# Shaping a helical minibinder against a Herbaspirillum chemotaxis protein

A cysteine sits in the helical binding site of this target, a chemotaxis protein from Herbaspirillum, with a leucine nearby and a cluster of arginines farther along the surface. The binder is a 79-residue miniprotein that lays two helices across the site. Every structure here is computed, and every binding outcome is inferred from those models rather than measured.

Target sequence: MNLADAITKHAGWKVKLRTAIRRKAPVDAASIAQDNCCELGQWLHGEGRISYGSKPEFEAVVECHKQFHVEAGKVAALINAGQFDEAEKSLGSDGAYNAASNAVCTEILHLRQAVG

Starting binder: QKHKREKKKEQRRAVKEVMEEIDKIGEEMLDIMDDFEKNAKNSEEAQKKYQKKKEKYEKKIKRLVRKMIKKLDKSQQQQ

Modelled complex:
């Protein structure tokens, strides 16, 4: 799996969520909250686990990725509830979504270095 | 150990900086996606044009991330 592709997918989610906020359009919060629906999630639950599942750095990526989808699901729920200012706050530089997204990317870099 | 903590600190900083640059580029893509959602969904020609713009945006993101990775690799493996 390509790290640049994973980060691009995270950026795509943010743009999609912000578009939904602008249009006040509902999103599929349940699907967004699932950690097995994206390319990184499929890799973590499949080939990545076979290759690196014994590594503590791998488990750190799994946990951070799971938390990212929890935060993304919370943003989606805020959008569906009409709480657009709160949703935007989470997507901002100091928001919980943004912190979780950065943590996933950081842990992937850490794993990549640990496995060579 | 201390070296692992320092490497992870550098990784956190690099990720924060690249994600901030990605957010700036995303402002442009936000307008493009909004226009597509509002007006262009039902036109095959407009869908192809939107897809090309989306691909250009994604290529910019990939380039920024690859630059970050190369820079980190040099800093953390060269001494």
């Amino acid at each position: 799996m390509n790290l640049a592709d994973a980060i691009t997918k995270h950026a795509g989610w943010k743009v999609k969520l912000r578009t939904a906020i602008r249009r006040k359009a509902p999103v599929d919060a349940a699907s967004i909250a699932q950690d097995n629906c994206c390319e990184l999630g499929q890799w973590l639950h499949g080939e990545g686990r076979i290759s690196y599942g014994s590594k503590p750095e791998f488990e750190a990526v799994v946990e951070c990725h799971k938390q990212f989808h929890v935060e993304a699901g919370k943003v989606a729920a805020l959008i569906n509830a009409g709480q657009f200012d709160e949703a935007e706050k989470s997507l901002g530089s100091d928001g919980a979504y943004n912190a979780a997204s950065n943590a996933v990317c950081t842990e992937i870099l850490h794993l990549r270095q640990a496995v060579g | 150990q201390k070296h692992k903590r320092e490497k992870k600190k550098e990784q956190r900083r690099a990720v924060k900086e690249v994600m901030e640059e990605i957010d700036k580029i995303g402002e442009e893509m936000l307008d493009i996606m909004d226009d597509f959602e509002k007006n262009a969904k039902n036109s095959e020609e407009a869908q192809k044009k939107y897809q090309k713009k989306k691909e250009k945006y994604e290529k910019k993101i990939k380039r920024l991330v690859r630059k970050m990775i190369k820079k980190l690799d040099k800093s953390q493996q060269q001494q």

Each step edits the baseline, the best binder so far. Target residues are marked as such, and all others belong to the binder.

## Around target Leu109 and along both binder helices

Does Q11V compromise binding? No, predicted binding is intact. Gln11, in helix 1, rests against target Leu109 and hydrogen-bonds to target Gln113. Valine gives up the bond but touches target Thr106, Leu109 and His110, apparently an even trade. The starting design remains the baseline.

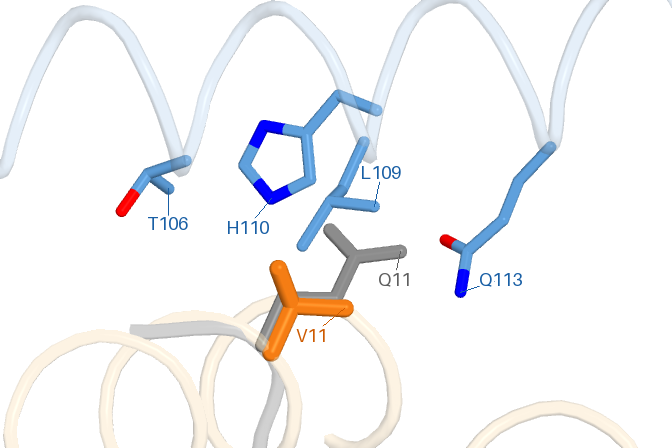
Q11V beside target Thr106, Leu109, His110 and Gln113, with the old side chain gray, the new one orange and target residues blue. Only one of the repeated predictions is pictured each time, with dashes for its possible hydrogen bonds; only those that persist from model to model count as bonds in the text.

Is binding up, down or flat after L30F+I61V+M68G? Down, in the prediction. Leu30 lies against target Arg18, Thr19 and Arg22, whereas phenylalanine keeps only the last. In helix 2, Val61 still meets target Thr8, but glycine removes the contact of Met68 with target Leu109. Lost packing is a plausible cause, though no single edit can be blamed.

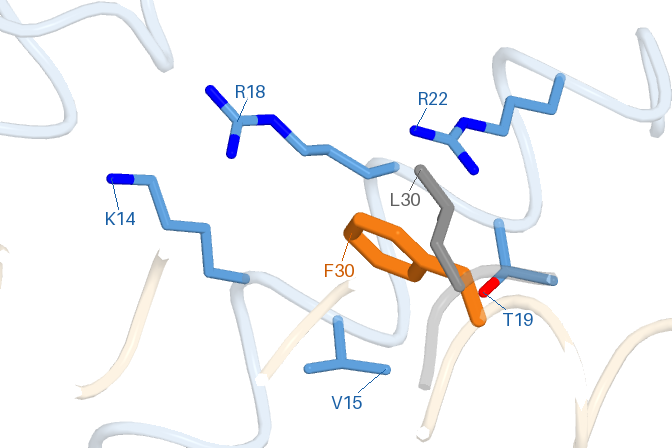
L30F among target Lys14, Val15, Arg18, Thr19 and Arg22.

Which binds more strongly, M19A+K62R+L72K or the baseline? The baseline, by a wide predicted margin. Ala19 nearly loses methionine's contact with target Asn102. Arg62 preserves the salt bridge to target Asp5 while shifting from target Ala4 to Thr8. Lys72 gives up leucine's hold on target Leu109, a nonpolar partner that probably suits a charge poorly.

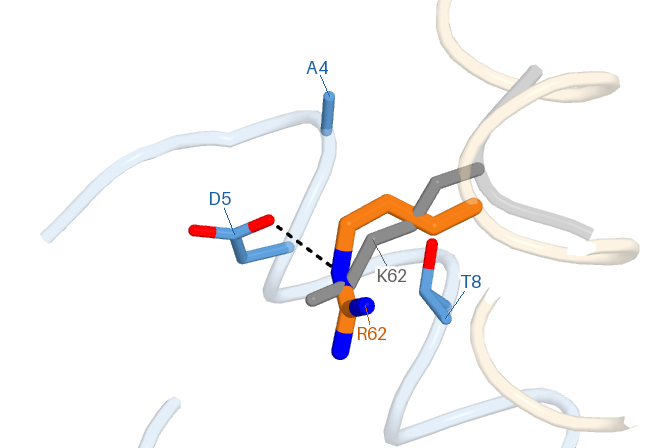
K62R near target Ala4, Asp5 and Thr8.

Does V15I raise binding? No, it lowers predicted binding. The binder's Val15 nestles against target Asn102 and Cys105. Isoleucine instead meets target Cys105, Thr106 and Leu109, and Gln11 loses its contact with that leucine. Even one extra carbon may disturb the local fit.

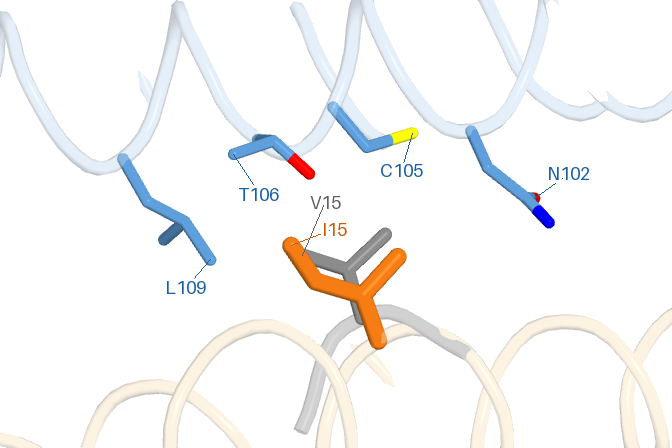
V15I facing target Asn102, Cys105, Thr106 and Leu109.

Does Q11R+R12K+E58D weaken binding? No, modelled binding holds. Arg11 keeps glutamine's contacts and adds target His110. Lys12 only grazes target Thr106, where arginine packed, and the shorter Asp58 leaves target Thr8. These changes may be minor or may offset each other.

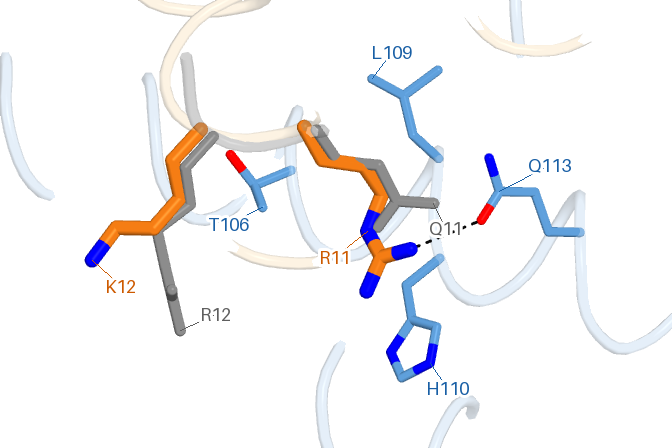
Q11R and R12K with target Thr106, Leu109, His110 and Gln113.

Does binding rise, fall or stay flat with R12K alone? It is predicted to stay flat. Lysine leans on target Thr106 as arginine does, so one long, positive side chain seems to stand in for the other.

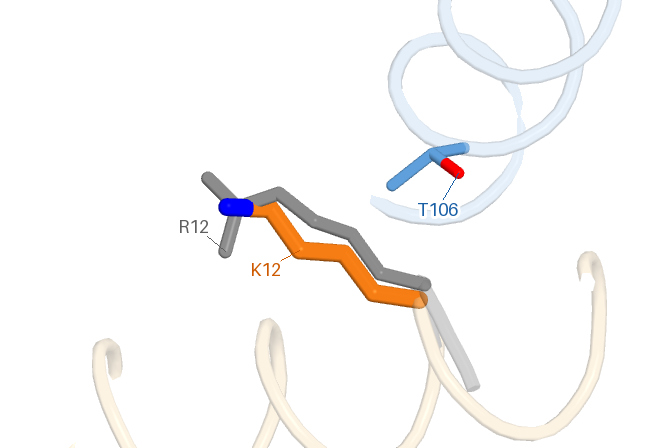
R12K next to target Thr106.

How does V15M+G26W+K38Y rank against the baseline? The baseline is expected to bind more strongly. Met15 leaves target Asn102 and lies against target Ile7, Cys105 and Leu109. Trp26 covers target Gly12 and Val15, where glycine made little contact, while Tyr38, like lysine, hardly reaches target Arg23. Met33 loses its packing, so the added bulk may unsettle neighbours, but the edits' effects cannot be separated.

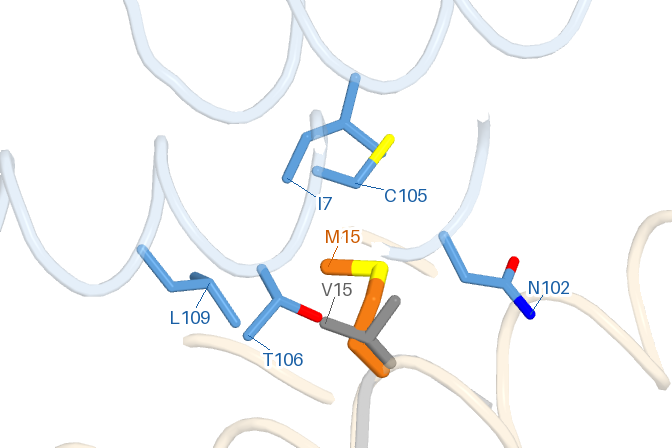
V15M among target Ile7, Asn102, Cys105, Thr106 and Leu109.

## The target helix from Asn102 to Gln113

Does Q76H strengthen binding? No, computed binding is level. Near the end of helix 2, histidine reproduces both glutamine's hydrogen bond and its packing with target Gln113, which likely explains the tie.

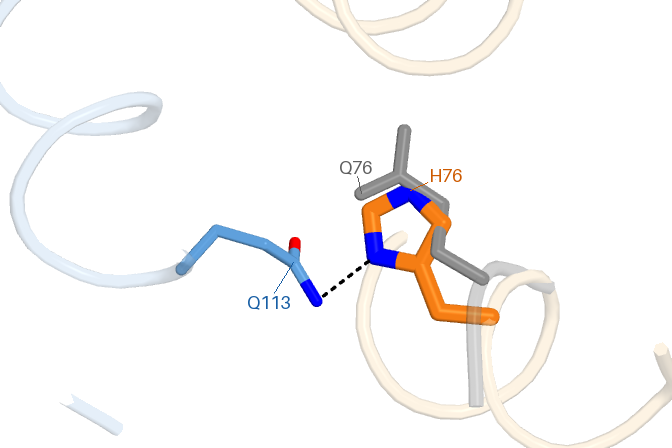
Q76H beside target Gln113.

Does V15G compromise binding? Yes, predicted binding weakens. Without a side chain, position 15 only skims target Asn102 and Cys105, and glycine also tends to destabilize helices. Since isoleucine falls short too, this spot appears to favor valine's size.

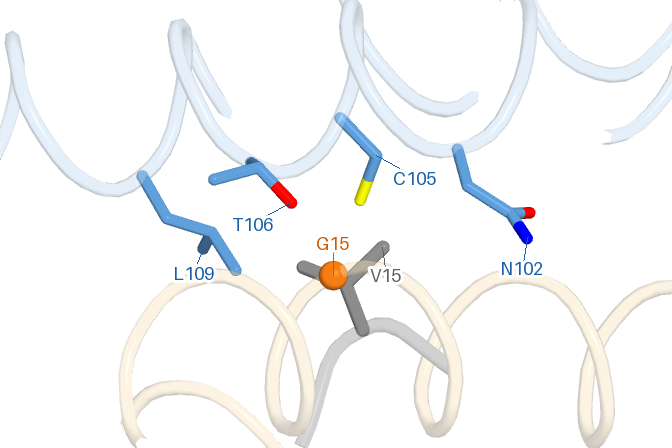
V15G opposite target Asn102, Cys105, Thr106 and Leu109.

Up, down or flat after R12Q? Flat, as modelled. Neutral glutamine maintains arginine's contact with target Thr106, suggesting that the positive charge is dispensable here.

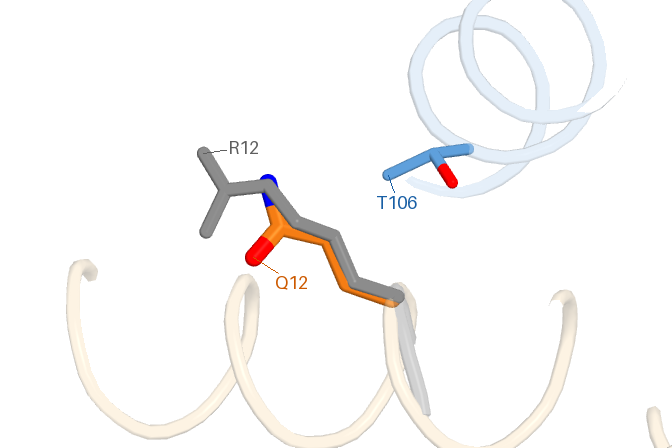
R12Q alongside target Thr106.

Which is stronger, K16R+M19Y+M33L or the baseline? Neither, as their predicted binding looks equivalent. Arg16, like lysine, scarcely meets target Asn102. Tyr19 retains methionine's contact with that residue, adds target Cys105 and hydrogen-bonds to target Ser101. Leu33 keeps target Thr19 and exchanges target Val15 for Arg23. The contacts do not explain why the new bond brings no gain.

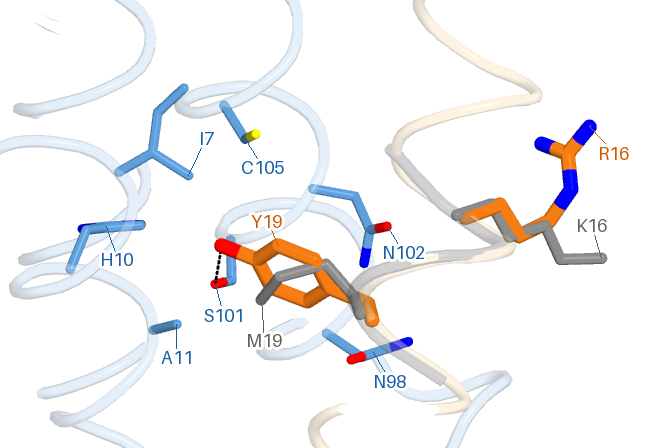
M19Y and K16R in a view that includes target Ser101, Asn102 and Cys105.

## The polar edges of the interface

Does D31E raise binding? No, predicted binding is about the same. The longer glutamate loses the salt bridge that Asp31 makes with target Arg22, but Asp34 picks up that arginine and may compensate.

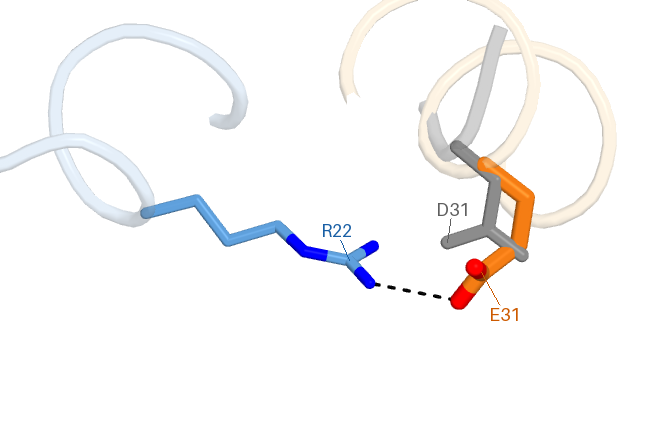
D31E near target Arg22.

Does Q76D harm binding? No, it is expected to hold. Aspartate sheds glutamine's packing against target Gln113 yet keeps the hydrogen bond, a feature shared by every residue tried here.

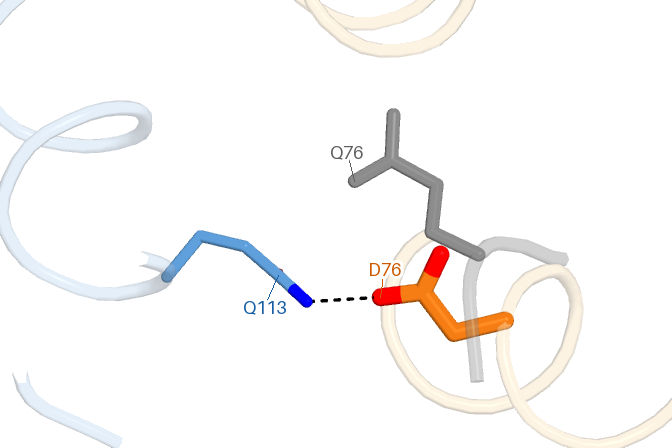
Q76D next to target Gln113.

Which way does binding move after K8P+I22L+D73S? Sharply down, in the prediction. Proline removes Lys8's packing against target Thr106 and its salt bridge to target Glu107, and may distort helix 1. Serine loses Asp73's bridge to target Arg112, while position 22 stays marginal beside target Ala11. The lost bridges, the proline or both could be responsible.

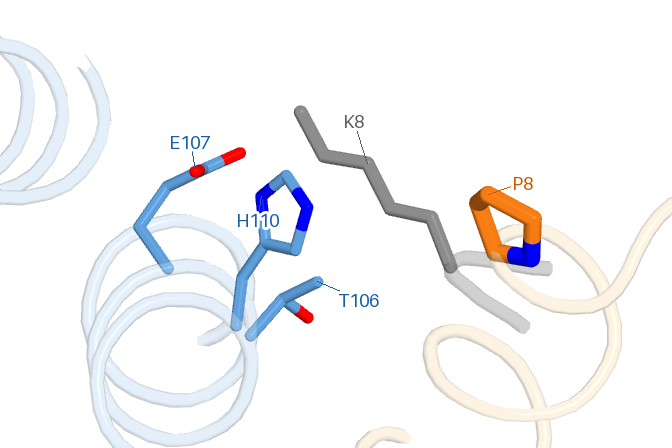
K8P with target Thr106, Glu107 and His110.

Does M33R or the baseline bind more strongly? They look equivalent in the models. Arginine keeps methionine's contact with target Thr19, drops target Val15 and brings a like charge near target Arg23. A new bridge from Asp34 to target Arg22 may offset the repulsion. The baseline is still the starting design.

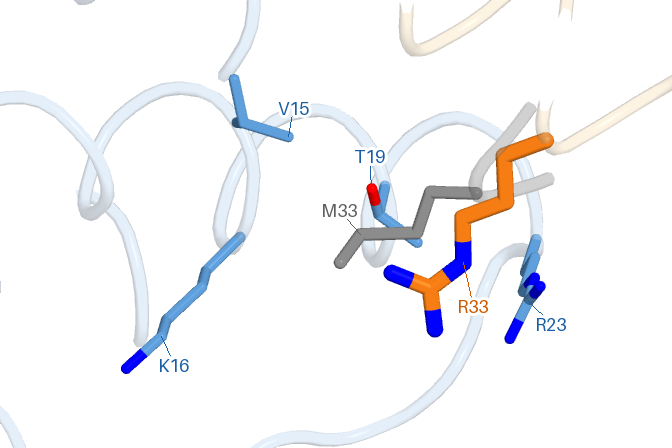
M33R among target Val15, Lys16, Thr19 and Arg23.

Does R12A+E37D+N42G raise binding? It does, by prediction, and all three edits enter the baseline. Glu37 merely rests against target Arg23, whereas Asp37 forms a salt bridge with it. Ala12 largely withdraws from target Thr106, and loop position 42 has no stable target contact before or after. The bridge or a more accommodating loop could help, but neither is tested alone. Elsewhere, Ile61 loosens from target Thr8.

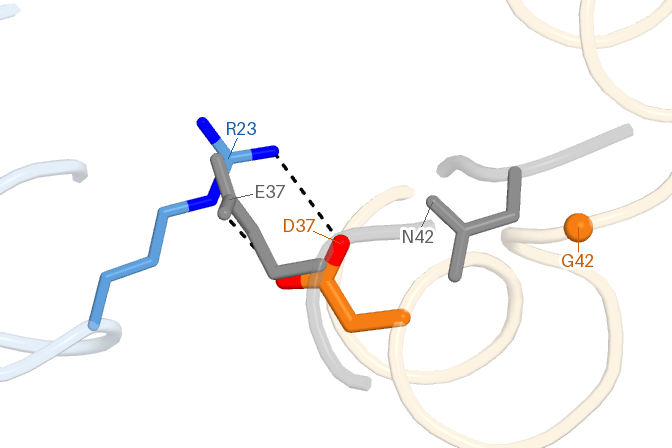
E37D and N42G with target Arg23, the old binder laid onto the new pose.

## Helix 2 opposite target Thr8

Does I61R compromise binding? No, it strengthens predicted binding and is carried forward. Ile61 only brushes target Thr8 and Ala11. Arginine lies along target Ala11 and Gly12 and hydrogen-bonds to the backbone of target Thr8. The small alanine and glycine probably leave room for a long side chain whose tip can donate a bond to a backbone carbonyl.

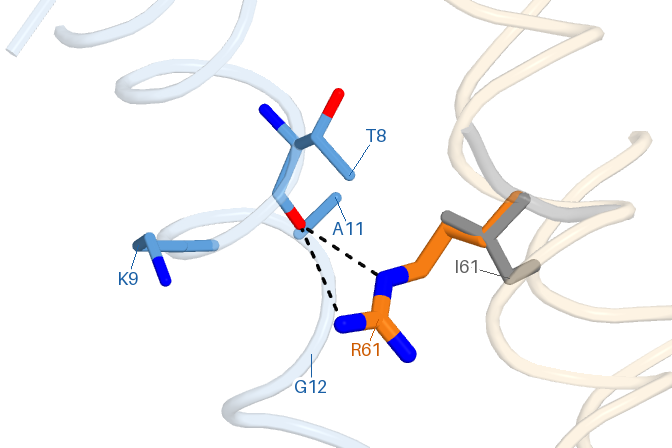
I61R beside target Thr8, Lys9, Ala11 and Gly12.

## The whole interface

The best design is R12A+E37D+N42G+I61R. It is predicted to bind far better than the start, with a confidently modelled interface.

Final binder: QKHKREKKKEQARAVKEVMEEIDKIGEEMLDIMDDFDKNAKGSEEAQKKYQKKKEKYEKKRKRLVRKMIKKLDKSQQQQ

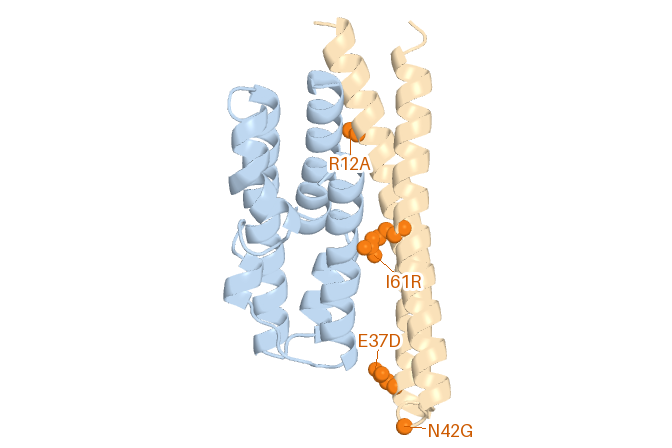
The final complex, with the target pale blue, the binder pale orange and the side chains changed by R12A+E37D+N42G+I61R as orange spheres.

The predictions favor valine at binder position 15, against target Asn102 and Cys105, and arginine at 61, reaching the target backbone. Single edits support both choices. Combined edits suggest, less firmly, keeping nonpolar Met68 and Leu72 on target Leu109, and Leu30 against target Arg18, Thr19 and Arg22.

Around this packing, the models favor complementary charges: Lys8 for target Glu107, Asp73 for target Arg112, and acidic residues, including Asp37, for target Arg22 and Arg23. Positions 11, 12, 31, 33 and 76 tolerate the replacements tried. The predictions argue against enlarging or removing the side chain at 15 and, more tentatively, against proline in helix 1 or glycine and lysine in place of the helix 2 residues covering target Leu109.